Student: My target is the tRNA threonylcarbamoyladenosine biosynthesis protein TsaE from unclassified Flavobacteriales, possibly just one domain of it: MQRCYDISNLDKLSSVALELLTLSDNRIFVIEGELGAGKTTLVKHMCNQLKIVDSVSSPTFSIVNEYWLVNGDKCFHFDFYRLNTLKEAIMLGVDSYFNSGFYCFIEWPDLVKSILPSKYHQIRLTSTNNTRELLYIK

The starting design is a 76-residue minibinder: SDEELRRRFLAVFERYLEQVDPLARRHPELSAETVEAMAGMARSEIEHAREADLSSPRVRAWLEFAARVMAGILRQ

This is the structural model for those sequences.
């Protein structure tokens, strides 16, 4: 079921982030969009809804970032923009994270789509002039 | 036992970290950024696993699954 949200106003972004997290028990979120479309901002708002208390990994990891949640769970944020091959993702062991049962927020997913679980949330961001839209595809 | 699971996870990830440079030599197509991410990730997972709450079934399942995946990578 597709849904469309106007997220031009940052005040609405937190409520949209919460809604997306409650759509199902599936914890894999694929976030598509051009550079600067707001993907990382959305991920940060979604992480805020999860009550992240500390970063487990240093912010020097540009490809994989790991965060600690208040309930002892983990959240992983992936940015595959700079990966060149699927083999690089495999050598990082990213399929272990995708199958962990923890939250995974995945930016630039094209390279790894073949190793994603069969079910995941697919989100697409667009930014034009004065508007920013979020399309929930599945 | 839970202690054996933690020890096994640490052994695999410590070996993976140890093998990052040999793996990079065998796989010259890996970018320097990816090789650095491999090492950083392994250090983070080792540090986290030392303090992981093993009473959580999700944490235990993660440790077991991740150890198997990383052991498979070591054979490449």

How does it sit?

Tutor: The binder's second and third helices, and the loop after its first, cover a patch around the target's Glu88, Met91, Leu92 and Tyr97, reaching to Trp68 and Phe102. Every structure and binding effect here is a computational prediction, not a measurement. The best design so far is our baseline.

Student: The binder's Leu23 rests on the target's Met91, and its Met38 on Met91 and Leu92. True or false: L23E with M38L binds less tightly than the baseline.

Tutor: True, far less tightly by prediction. No reliable pose emerges. A charge against greasy Met91 may be costly, but the changes can't be separated.

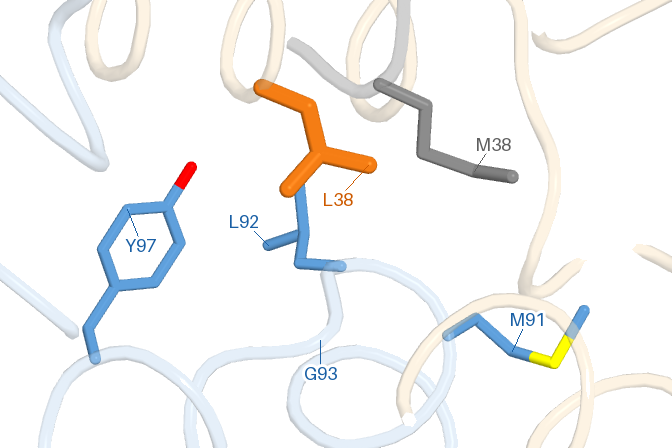
M38L overlaid on the baseline pose near target Met91 and Leu92, with the old side chain gray, the new one orange and target residues blue. Each close-up shows one of several predicted models, with close polar atoms joined by dashes; the description keeps to bonds found in a majority of the models.

Student: In the binder's loop, Leu30 touches target Glu88 and Met91, while Ser31 hydrogen-bonds to Glu88 through backbone and side chain. Is it correct that L30H with S31T outperforms the baseline?

Tutor: Incorrect; it is predicted to underperform badly, with no dependable placement. A polar ring and an added methyl may disturb the loop's fit around Glu88.

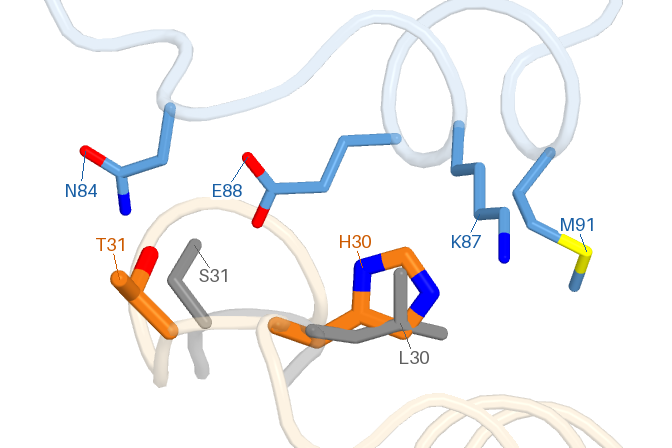
L30H and S31T near target Glu88 and Met91.

Student: Will L30N with F65I engage the target more strongly? Phe65, on the binder's third helix, lies against target Ser96 and Asn99.

Tutor: No, much less strongly in the model, and the pose is uncertain. Both changes plausibly remove useful nonpolar surface.

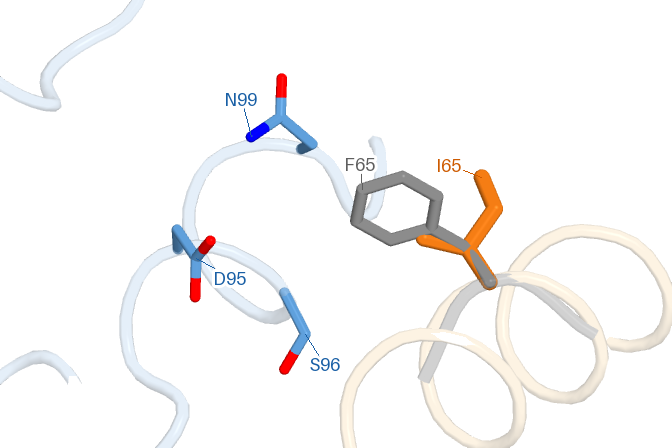
F65I overlaid on the baseline pose near target Ser96 and Asn99.

Student: His48, on the binder's second helix, meets target Val56 and Trp68. Would H48F with L30R be a step backward?

Tutor: Yes, predicted binding worsens sharply, leaving no trustworthy pose. Phenylalanine could suit those nonpolar neighbours, so I suspect the loss of Leu30, without proof.

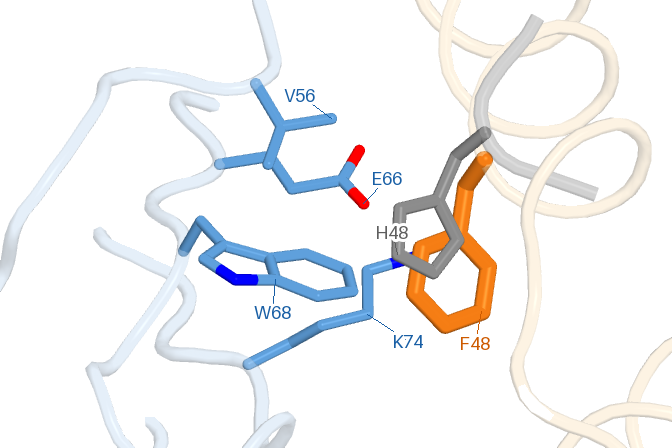
H48F overlaid on the baseline pose near target Val56 and Trp68.

Student: Binder Leu30 and Met38 share the target's Met91. True or false: L30K with M38I weakens binding.

Tutor: True, and the predicted loss is large. The binder finds no convincing position. A charged lysine and a branched, less flexible isoleucine may cover Met91 poorly.

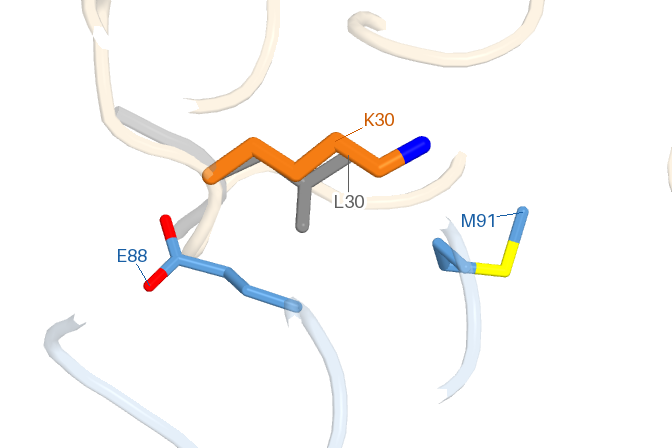
L30K near target Glu88 and Met91.

Student: On the binder's third helix, Arg58 forms a salt bridge with target Asp73, hydrogen-bonds to Gly101's backbone and touches Phe102, though it lies near Arg27. Does R58Y, with L23F beside target Met91, outperform the baseline?

Tutor: No, it is predicted to fall far short, without a credible pose. Tyrosine cannot keep the salt bridge, and phenylalanine might crowd Met91.

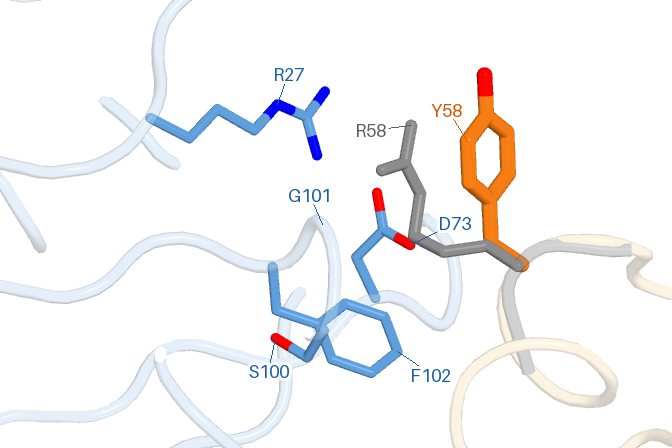
R58Y overlaid on the baseline pose near target Asp73, Gly101 and Phe102.

Student: Will R58Q with I73V strengthen the hold? The binder's Ile73 also sits on target Met91.

Tutor: No, the modelled hold is much weaker. Gln58 only grazes target Asp73, and Val73 only grazes Ile90. The binder's Glu45 also loses its hydrogen bond to target Tyr97. Both replacements probably lack reach, and glutamine lacks the charge.

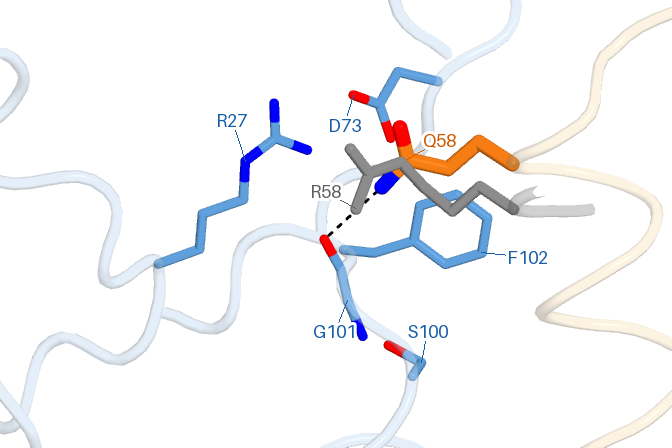
R58Q near target Asp73, Gly101 and Phe102.

Student: Ala37, on the binder's second helix, touches target Ile63. Would A37V be a step backward, together with S31Y at the serine that bonds to target Glu88?

Tutor: Yes, a long step back by prediction, with no reliable pose. Both sites may need small residues, and tyrosine would struggle to reproduce serine's close hydrogen bond.

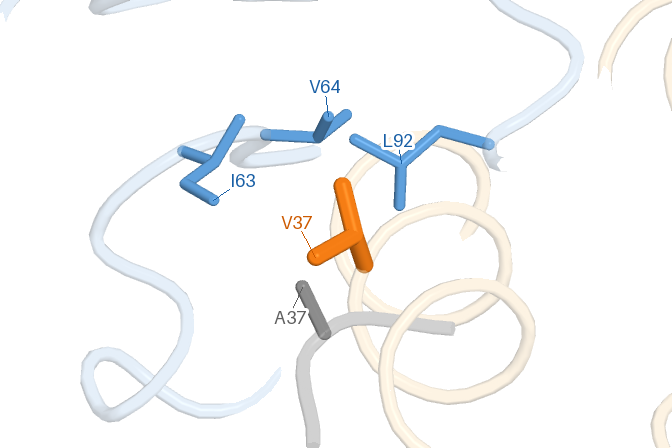
A37V overlaid on the baseline pose near target Ile63, Val64 and Leu92.

Student: The binder's Met41 lies on target Leu92 and Tyr97, and its Phe65 on Ser96 and Asn99. True or false: M41W with F65Y binds less tightly.

Tutor: True, it is predicted to bind less tightly. Trp41 leaves Leu92, reaches target Val64, Glu66 and Phe76, and hydrogen-bonds to Tyr97, while binder Glu45 loses that bond. Tyr65 keeps the old neighbours. Perhaps the bulky indole displaces better interactions than it adds.

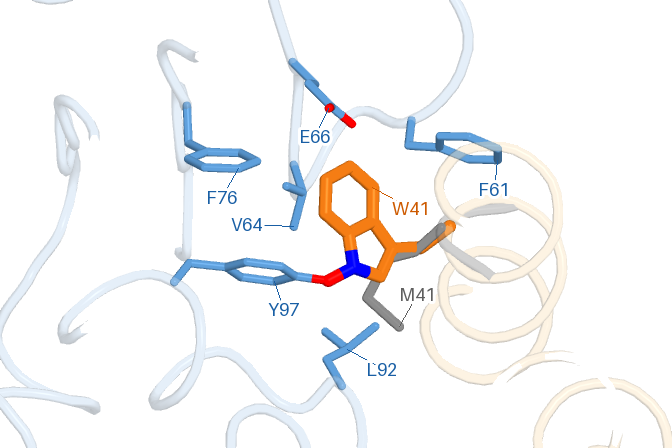
M41W near target Val64, Glu66, Phe76, Leu92 and Tyr97.

Student: Glu33, on the binder's second helix, hydrogen-bonds to target Ser62, touches Ile63 and forms a salt bridge with Arg82. Is it correct that E33Q with L30R beats the baseline?

Tutor: Incorrect; it is expected to do far worse, and its placement is unresolved. Glutamine gives up the salt bridge, but losing Leu30 could suffice.

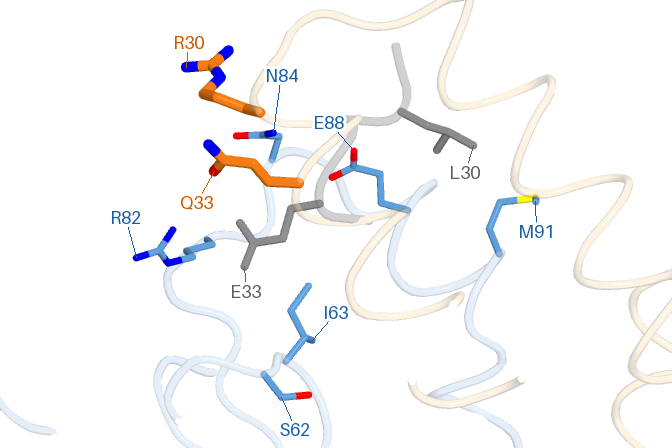
E33Q and L30R near target Ser62, Arg82, Glu88 and Met91.

Student: Will L30R with M38L, both replacing neighbours of target Met91, engage more strongly?

Tutor: No, far less strongly in the prediction. The pose shifts: Leu38 keeps Met91 and Leu92, but Arg30 touches only Met91, with no salt bridge to Glu88. Binder Tyr16 and His27 lose their hydrogen bonds to target Met91 and Lys87, while binder Phe65 gains Tyr97, Ser100 and Phe102. Arginine seems a poor substitute for leucine, though it isn't tested alone.

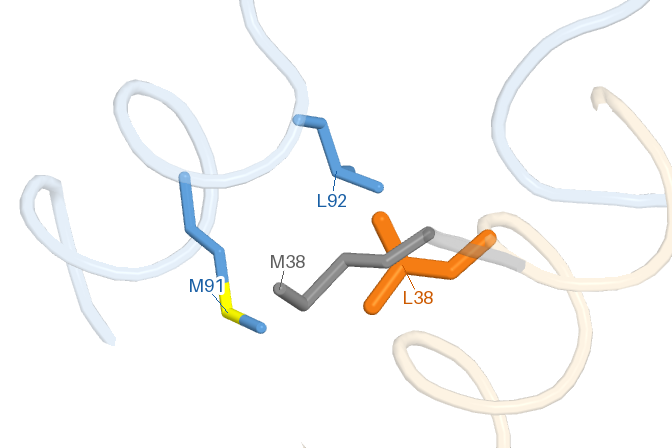
M38L beside target Met91 and Leu92.

Student: Would H48K with R58Y set the binder back? The old residues contact target Trp68 and Asp73, respectively.

Tutor: Yes, predicted binding drops steeply, and no pose is dependable. Losing both a ring against Trp68 and a salt bridge may loosen that end of the interface.

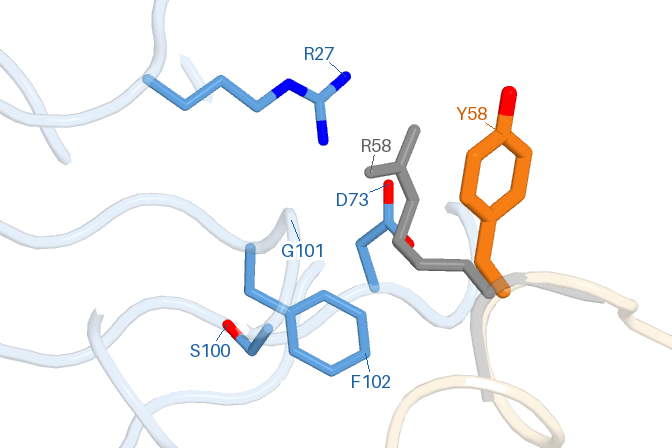
R58Y overlaid on the baseline pose near target Asp73 and Phe102.

Student: Binder Glu33 pairs with target Arg82, while Glu51, on the same helix, has no steady contact. True or false: E33R with E51R binds less tightly.

Tutor: False; it is predicted to bind more tightly and becomes the baseline. Arg33 lies against target Phe61, Ile63 and Arg82, despite the like charge, and Arg51 stays uninvolved. The pose shifts, so binder Arg58 bonds to the backbone of target Asn71, Trp62 reaches Trp68, and Phe65 reaches Ser100. Binder Tyr16 and His27 lose their hydrogen bonds. Better aromatic packing might explain the gain, but neither change earns the credit alone.

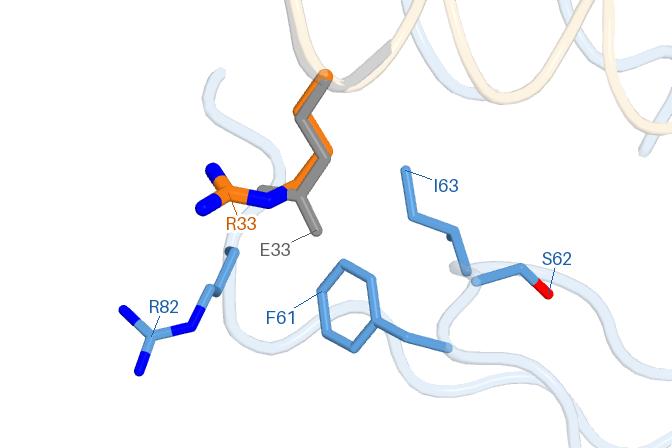
E33R near target Phe61, Ile63 and Arg82.

Student: Now Ser44, on the binder's second helix, just brushes target Glu66, and Arg58 touches Asn71 and Gly72. Does S44K with R58L outperform this baseline?

Tutor: No, predicted performance is on par, so the baseline stays. Lys44 forms a salt bridge with Glu66, Leu58 keeps only Gly72, and binder Val69 leaves target Tyr97. Gains and losses may cancel, or Arg58 may matter little in this pose.

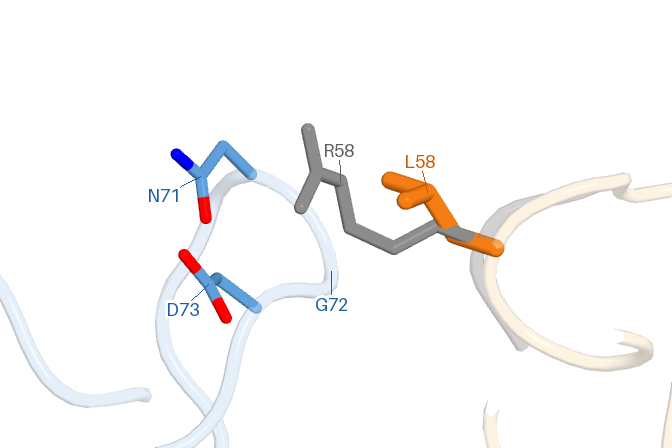
R58L near target Asn71, Gly72 and Asp73.

Student: Trp62, on the binder's third helix, nestles among target Trp68, Lys74, Phe76 and Phe102. Will W62Y with L30R bind more strongly?

Tutor: No, much less strongly by prediction, with no convincing pose. Tyrosine's hydroxyl may suit that site poorly, but every design replacing Leu30 has fared this badly.

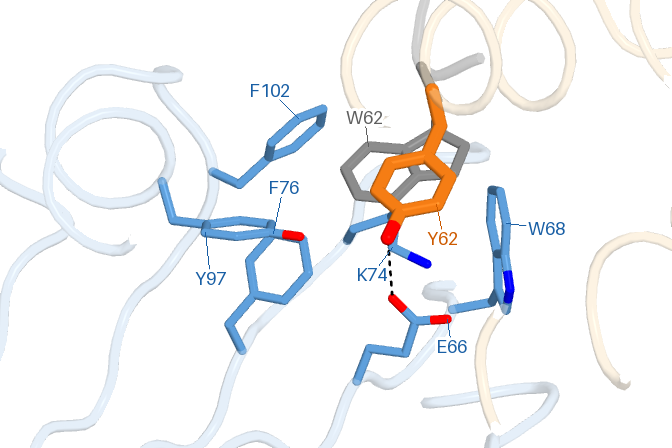
W62Y near target Trp68, Lys74, Phe76 and Phe102.

Student: Would S44R with M70Y be a step backward? Ser44 skims target Glu66, and Met70, on the binder's third helix, has no steady contact.

Tutor: No, a predicted step forward, and both changes join the baseline. Arg44 only grazes target Ser57 and Glu66, and Tyr70 makes no lasting contact. Binder Met41 gains target Val64, while Val69 leaves Tyr97. These contacts don't explain the gain.

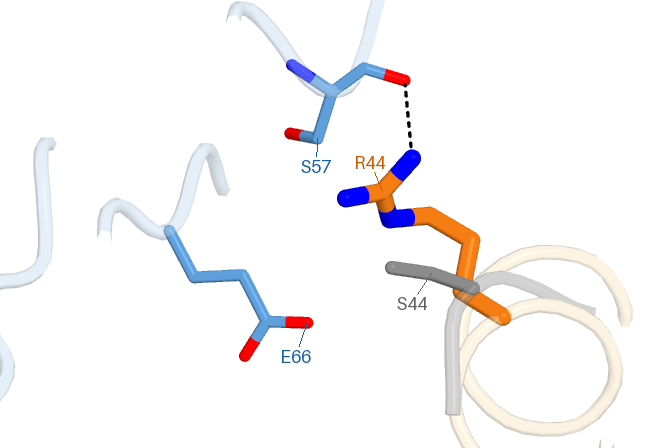
S44R near target Ser57 and Glu66.

Student: The binder's loop residue Ser56 has no steady contact, while its Trp62 meets target Trp68, Lys74, Phe76, Tyr97 and Phe102. True or false: S56H with W62F binds less tightly.

Tutor: False; predicted binding is roughly equal, and neither change is kept. Phe62 loses Trp68 and Tyr97, but His56 hydrogen-bonds to the backbone of target Asn71 and binder Val59 reaches Trp68, perhaps compensating for the smaller ring.

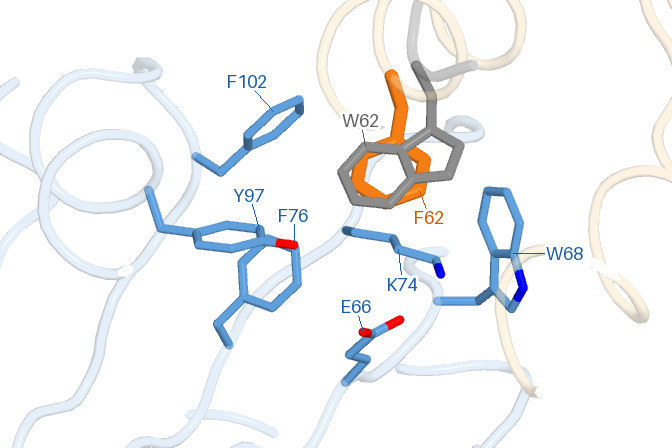
W62F near target Trp68, Lys74, Phe76, Tyr97 and Phe102.

Student: Which design is best overall?

Tutor: The one carrying E33R, S44R, E51R and M70Y. It is predicted to bind far better than the start, with a confidently modelled interface: SDEELRRRFLAVFERYLEQVDPLARRHPELSARTVEAMAGMARREIEHARRADLSSPRVRAWLEFAARVYAGILRQ

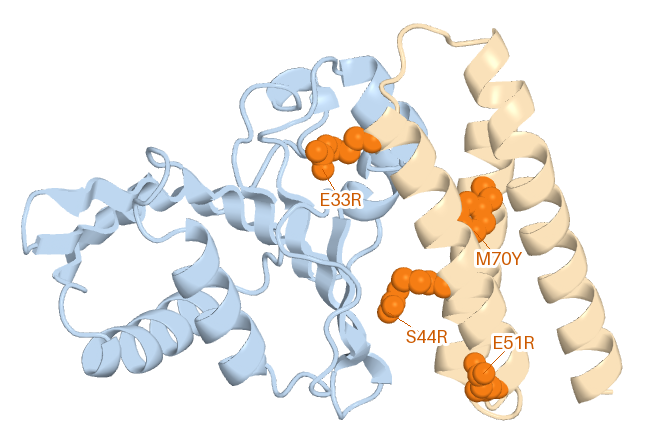
The whole final complex, with the target pale blue, the binder pale orange and side chains that differ from the start as orange spheres.

Student: So what does this target want?

Tutor: The predictions favor nonpolar cover for its Met91 and Leu92, supplied by the binder's Leu23, Leu30, Met38 and Ile73, with small hydroxyl residues, Ser31 and Thr34, bonding to its Glu88. They favor flexible binder Met41 against target Val64 and Tyr97, and rings at binder positions 48, 62 and 65 against the surface formed by target Trp68, Phe76, Tyr97 and Phe102. Arginines at binder 33 and 44 belong to the best design, although their individual value is unknown, and the original salt bridge to target Arg82 appears dispensable.

Above all, the predictions argue against polar or charged replacements for binder Leu30. They also discourage bulk at binder 31, 37 and 41, and replacing Arg58 while it pairs with target Asp73. Because changes always came in pairs, each warning is an inference.